The target is the bacterial nucleotide exchange factor GrpE.

Target sequence: MNTPREFQTQHAERRAREALAQARSTLERALRELDRYTSRFEEAESLRDKADVMNWTLNELACNINPNLRLDLIASAQAELVRADTME

Starting minibinder sequence: MSIPELIEKIIDTVIELIKIFEKLKKALEGKGSKDILKALKDIKKSLKSIKKYVEEIEKKGASPSESLNVASTVNFALSQMSNQ

A model of the two together, with the target as the first chain:
């Protein structure tokens, strides 16, 4: 059985890996959205339509990227590391 | 490439990405669709590079502090896309 510090350290390590994996997943989603935008932008027939597609796509990218969720994951992992260091 | 070198490459790429966002802003303000597509292509290239560096960092087994540093840097870069 792990000591409380060892258990807390394992938790903090898992949280940090999760944060990094989420960052990678968000990059993958952003790349897919850029491909969709490029296709729609090339299909648009007027300059106004192209601007509308661009603004819509930037808003979609912002909605699909959740900086508050990622900040929460990072803050949680940092707190777990601090707790692990202070256990004794 | 070492994990500190990979992190440096990510930071360098984020700095370049911010410059590309400025070009995209100018392209939206009245430049033609070629300039917009060029900026989007350059953004895609930069994000692909960052993703590749993140994947290598994951493969090598970054420390918790290194992992959180990378995650924060990526989050910062992506948040800059939302307000162009």
């Amino acid at each position: 059985m792990n000591t409380p510090r060892e258990f807390q350290t394992q938790h903090a390590e898992r949280r940090a890996r999760e944060a990094l994996a989420q960052a990678r997943s968000t990059l993958e989603r952003a790349l897919r959205e850029l491909d969709r935008y490029t296709s729609r932008f090339e299909e648009a027939e007027s300059l106004r339509d192209k601007a509308d597609v661009m603004n819509w796509t930037l808003n979609e990218l912002a909605c699909n990227i959740n900086p508050n969720l990622r900040l929460d994951l990072i803050a949680s992992a940092q707190a777990e590391l601090v707790r692990a260091d202070t256990m004794e | 490439m070492s994990i500190p070198e990979l992190i440096e490459k990510i930071i360098d790429t984020v700095i370049e990405l911010i410059k590309i966002f400025e070009k995209l802003k100018k392209a939206l303000e009245g430049k033609g669709s070629k300039d917009i597509l060029k900026a989007l292509k350059d953004i895609k290239k930069s994000l692909k590079s960052i993703k590749k560096y993140v994947e290598e960092i994951e493969k090598k087994g970054a420390s918790p502090s290194e992992s959180l540093n990378v995650a924060s840097t990526v989050n910062f870069a992506l948040s800059q896309m939302s307000n162009q």

All complexes described here are modelled, and the binding outcomes drawn from them are predictions rather than measurements.

## Variant 1: I36M and P64A

Together, I36M and P64A give a better predicted binder than the starting design. In binder helix 2, I36 rests against target F41, whereas the longer, more flexible methionine reaches target M54 and T57. In helix 3, alanine at position 64 keeps the proline's contacts with target E13 and L81. Neither mutation can be credited alone, and both pass into the new parent.

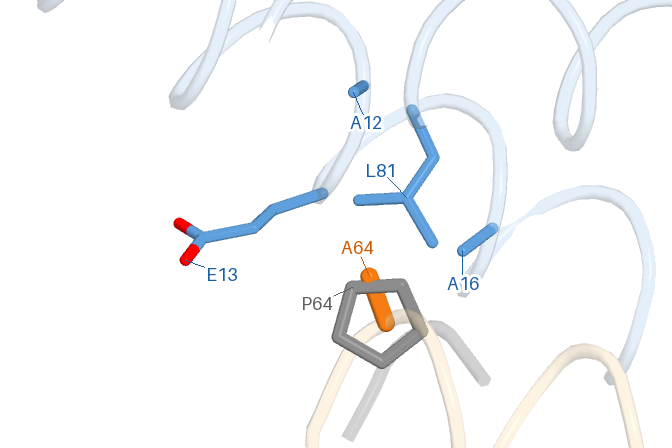
P64A near target A12, E13, A16 and L81, with the old side chain in gray, the new one in orange and target residues in blue. Throughout, dashed lines are the polar contacts of just the one model drawn; only those that persist from model to model count as bonds in the text.

## Variant 2: A64M

A64M is predicted to be damaging. The methionine retains target E13 and L81 and adds A12 and A16, but contacts change elsewhere, and binder A71 separates from target L20. A compact residue may let this end of helix 3 sit more comfortably against the target. The parent keeps A64.

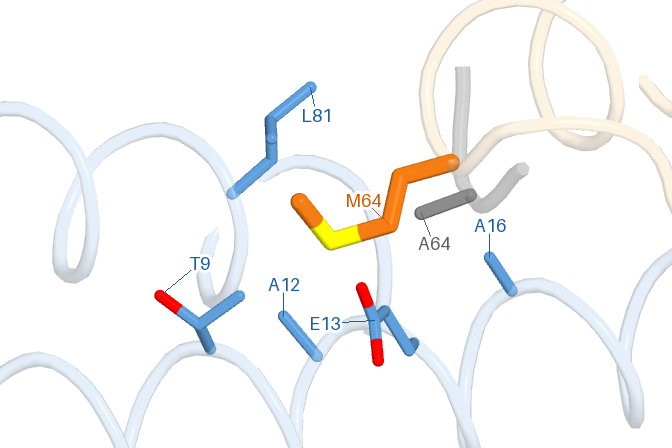
A64M with target T9, A12, E13, A16 and L81.

## Variant 3: S33L

S33L leaves the score essentially unchanged. Serine in this binder loop already touches target F41 and K50, and leucine extends the contact to A51. The extra nonpolar surface appears to offer little, and the mutation is not kept.

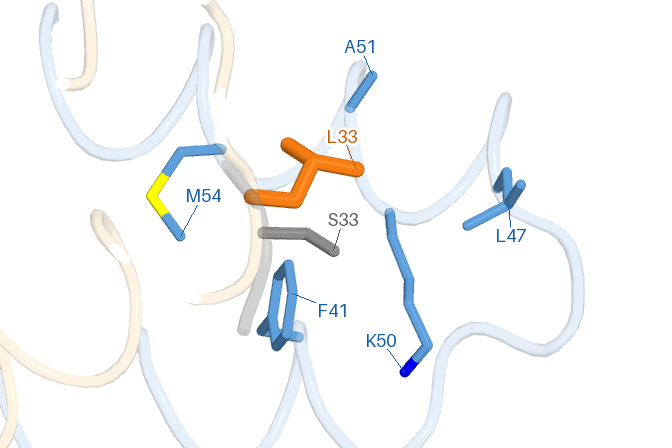
S33L beside target F41, L47, K50, A51 and M54.

## Variant 4: L28A and K44R

The combination of L28A and K44R is predicted to be tolerated, without a clear gain. Shortening L28 in binder helix 1 gives up target M54 but retains L58. In helix 2, arginine preserves the lysine's salt bridge to target D35 while losing its contact with L34. New contacts elsewhere, including binder M36 with target L58, may offset these losses. Neither mutation is carried forward.

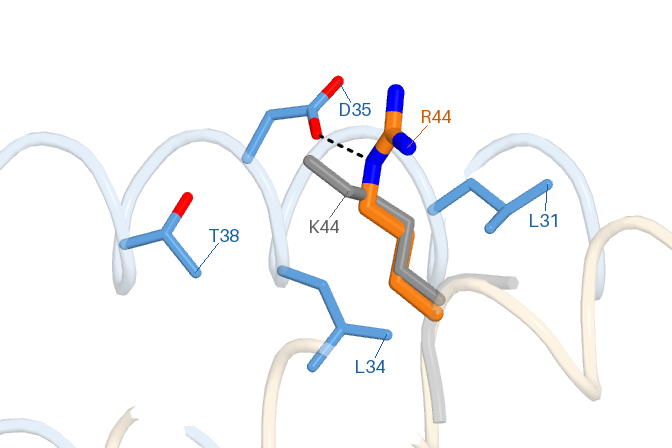
K44R with target L31, L34, D35 and T38.

## Variant 5: S72V

With S72V, the design is level with the parent by the score. The serine in binder helix 3 only grazes target I74 and Q78, while valine settles against I74. This small hydrophobic contact seems to matter little, and S72 stays.

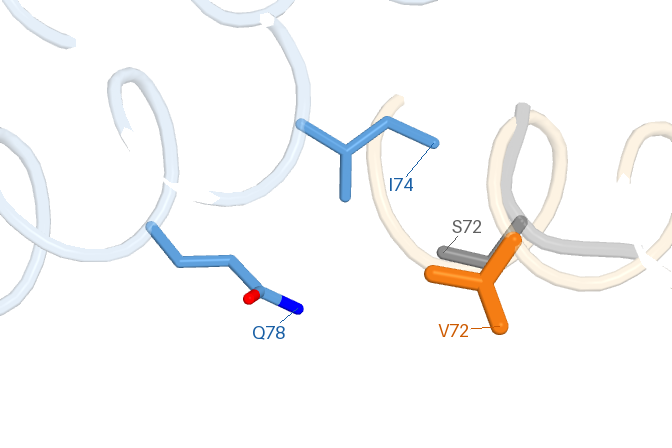
S72V next to target I74 and Q78.

## Variant 6: L68E

L68E makes a poorer predicted binder and is discarded. From binder helix 3, the leucine spans target A16, A77 and Q78, whereas glutamate merely brushes A16. Nearby, binder A64 loses target L81, and binder A71 loses target L20 and I74. A carboxylate is costly to remove from water, which probably makes it a poor match for this largely nonpolar patch.

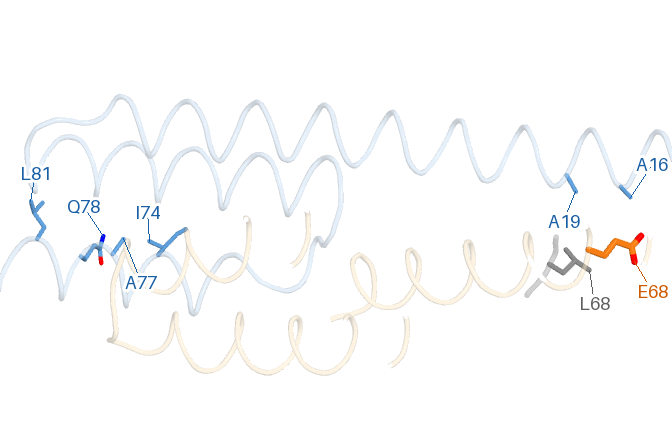
L68E among target A16, A19, I74, A77, Q78 and L81.

## Variant 7: V70K

V70K is far inferior to the parent by the score. The valine in binder helix 3 lies against target L20, but lysine finds no stable partner on the target. The binder shifts position, and the salt bridge between binder K41 and target E42 is lost. A long, charged side chain plausibly cannot be accommodated where the valine sits, and the parent is retained.

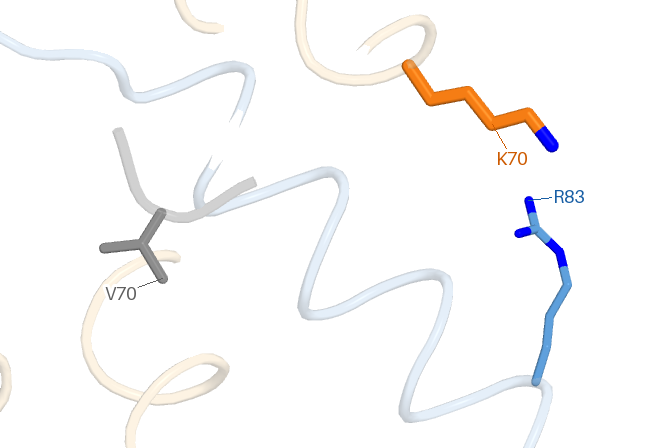
V70K with target R83, the parent binder superimposed on the variant's pose.

## Variant 8: S72I

S72I is predicted to be neutral and is not adopted. Isoleucine turns the serine's glancing approach to target I74 into a full contact, and binder L68 gains target L81. Since valine behaves similarly, a branched hydrophobic residue at position 72 appears acceptable but unnecessary.

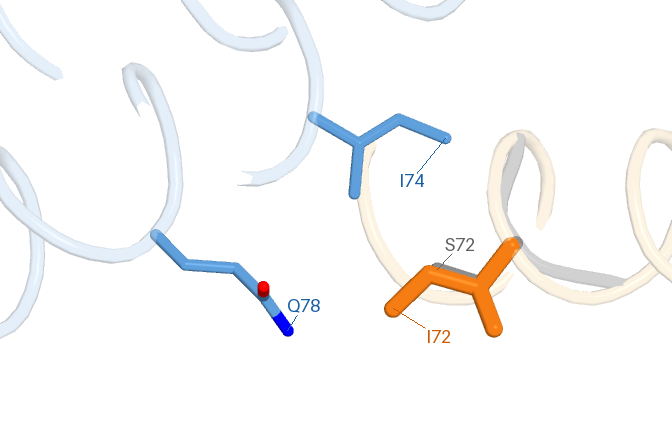
S72I next to target I74 and Q78.

## Variant 9: V74W and M81Q

Introducing V74W and M81Q, both in binder helix 3, yields a much poorer predicted binder. V74 fits against target A23 and L27; tryptophan keeps L27 but exchanges A23 for I65. Binder M81 engages target L61 and I65, whereas glutamine only skims L58. The indole may be too large for its site, the amide too polar for its own, or both. The pair does not separate these explanations, and both mutations are dropped.

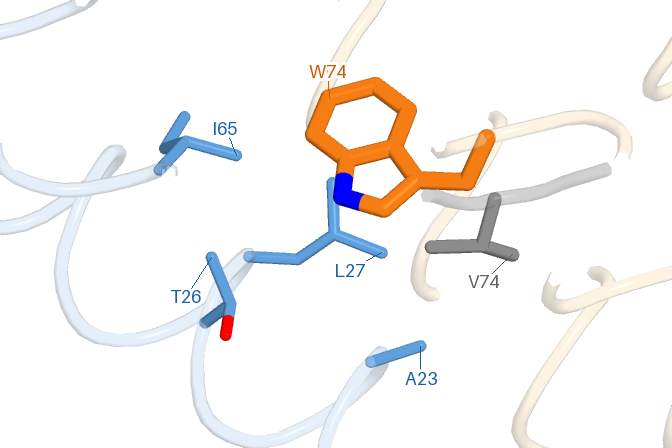
V74W with target A23, T26, L27 and I65.

## Variant 10: V70F

V70F is predicted to be severely damaging. Phenylalanine still touches target L20, yet distant contacts rearrange: binder S33 leaves target F41 and K50, while binder helix 1 gains contacts with target M54 and L58. Considered alongside V70K, this suggests that position 70 is limited by size and that hydrophobicity alone is insufficient. V70 remains in the parent.

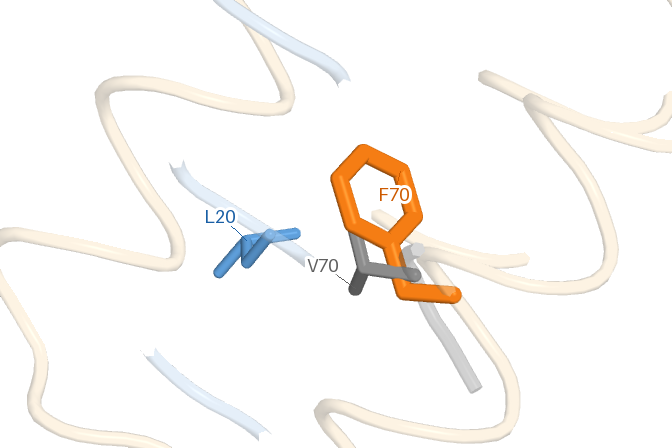
V70F beside target L20.

## Variant 11: N75F

N75F is superior by the score and becomes the parent. The asparagine in binder helix 3 contacts target L69, L71 and I74. Phenylalanine keeps L71 and I74 and reaches target Q22, A23 and T26 on one side and I65, P67 and R70 on the other. The ring thus bridges separate helical segments of the target. Filling this groove with a broad nonpolar side chain is the likely source of the gain, although contacts also change around binder helices 1 and 2.

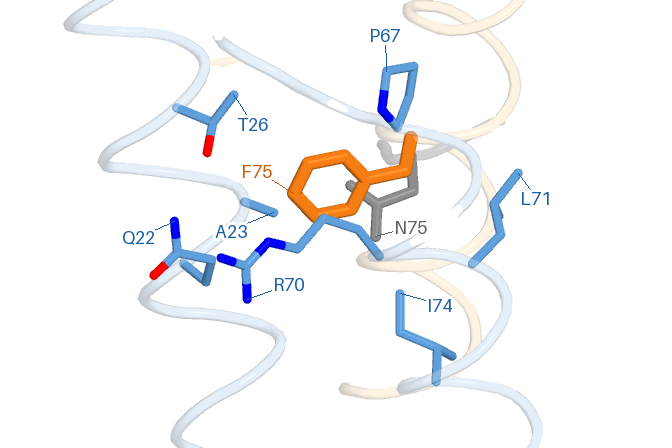
N75F among target Q22, A23, T26, P67, R70, L71 and I74.

## Variant 12: M36I

M36I, which restores the starting residue, gives a poorer predicted binder. In the current parent, M36 touches target F41 and A51, while isoleucine reaches only F41. The unbranched methionine probably follows this surface more closely. The result supports a contribution from I36M in variant 1, albeit in a different background, and M36 is kept.

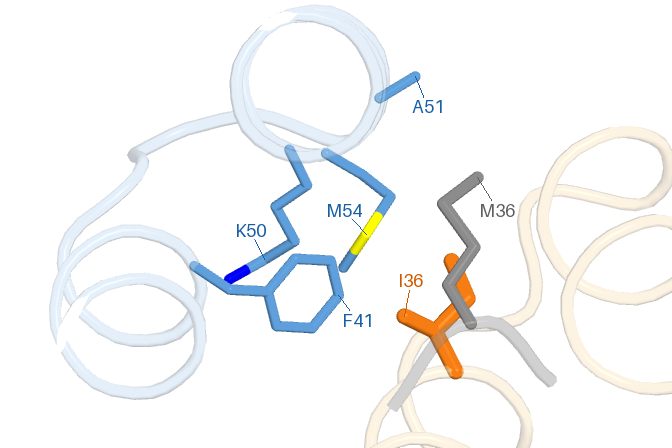
M36I with target F41, K50, A51 and M54.

## Variant 13: K34M

K34M is predicted to be advantageous and is carried forward. Neither lysine nor methionine at this binder loop position makes a lasting contact with the target, so direct interactions do not explain the result. Elsewhere, binder F21 gains target L58 and binder L40 gains target F41, while binder L24 and L28 lose target L58 and M54, respectively. An indirect effect on how the helices sit is possible.

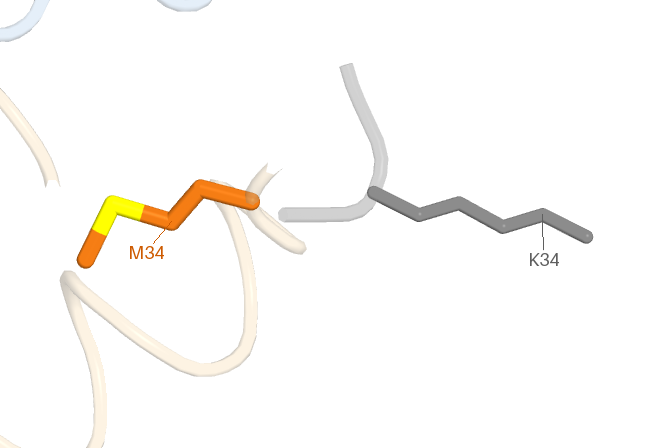
K34M with the parent binder superimposed on the variant's pose and no target residue near enough to show.

## Variant 14: E55L

E55L is about equal to the parent by the score. In binder helix 2, the glutamate lies against target R24 and close to the negatively charged E28. Leucine keeps the R24 contact and removes the like-charge pairing. That repulsion may be weak, or balanced by attraction to the arginine. The parent retains E55.

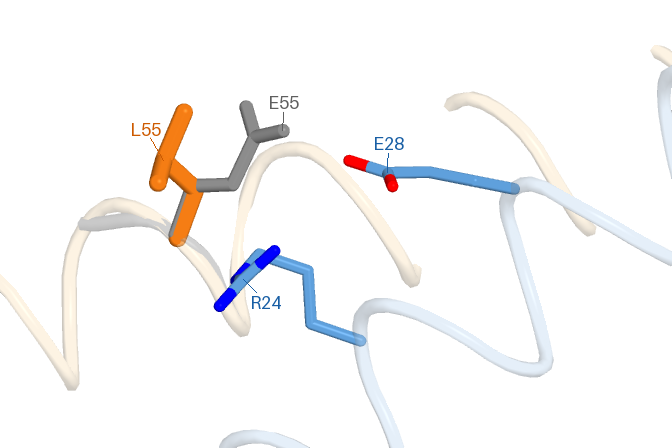
E55L near target R24 and E28.

## Variant 15: E58Y and F76I

E58Y with F76I produces neither a better nor a poorer predicted binder. In binder helix 2, E58 touches target L20 and forms a salt bridge with R24; tyrosine gives up R24 and lies against L20 and A21. In helix 3, isoleucine meets target L71, which F76 scarcely reaches. Binder N83 also loses its hydrogen bond to target N55. The added packing may balance the lost polar interactions, and neither mutation is adopted.

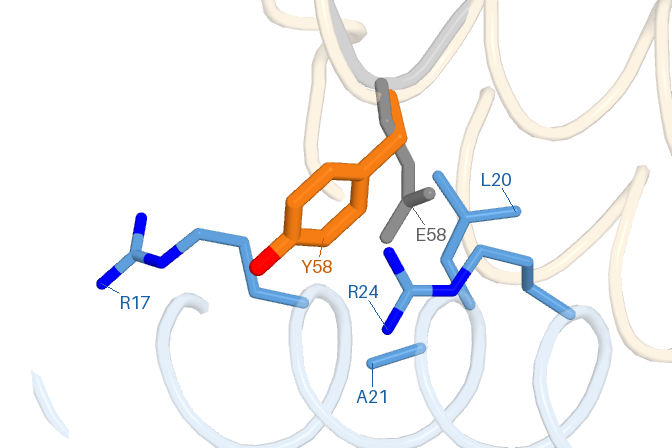
E58Y with target R17, L20, A21 and R24.

## Variant 16: M81S

By the score, M81S is inferior to the parent. The methionine in binder helix 3 covers target L58, L61 and A62. Serine still touches L58 and L61 and hydrogen-bonds to the target backbone at L58 and A62. These bonds apparently do not compensate for losing the longer hydrophobic side chain, a reading consistent with the paired M81Q variant. M81 is retained.

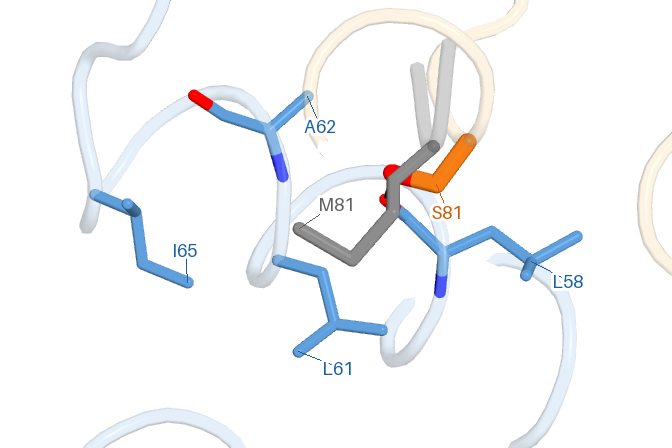
M81S beside target L58, L61, A62 and I65.

## The final design

The best design overall is variant 13, which carries K34M, I36M, P64A and N75F. It is a far better predicted binder than the starting design, and its interface is modelled with confidence.

Final sequence: MSIPELIEKIIDTVIELIKIFEKLKKALEGKGSMDMLKALKDIKKSLKSIKKYVEEIEKKGASASESLNVASTVFFALSQMSNQ

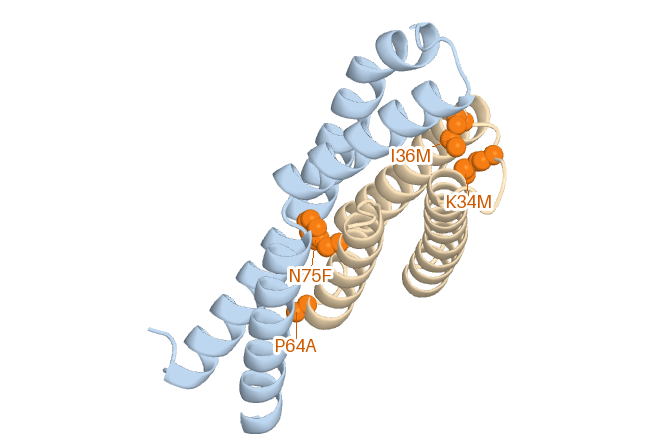
The whole final complex, with the target in pale blue, the binder in pale orange and side chains that differ from the start as orange spheres.

## What GrpE asks of a binder

The predictions favor a mainly hydrophobic interface with side chains sized to their sites. On binder helix 3, they favor an aromatic ring at position 75 in the groove lined by target A23, T26, P67 and L71. They also prefer leucine at 68 against target A16 and A77, a compact valine at 70 against target L20, a small residue at 64, and a long nonpolar side chain at 81 against target L58 and L61.

On helix 2, methionine is preferred to isoleucine at position 36, beside target F41 and A51. Binder L47, I50 and V54 continue the nonpolar face along target L31, L27 and L20, and helix 1 adds F21 and L24 against target L58 and M54, although these binder positions are untested. Salt bridges join binder K44 to target D35 and binder E58 to target R24, the latter appearing replaceable in a paired variant. Methionine is also favored at loop position 34, for reasons the contacts leave open.

The predictions disfavor a negative charge at 68, a long or bulky residue at 64 or 70, serine at 81, and the pairing of tryptophan at 74 with glutamine at 81. Added hydrophobicity at 33, 55 or 72 brings no clear predicted benefit, so a new nonpolar side chain is not enough in itself: its position and fit appear to decide its value.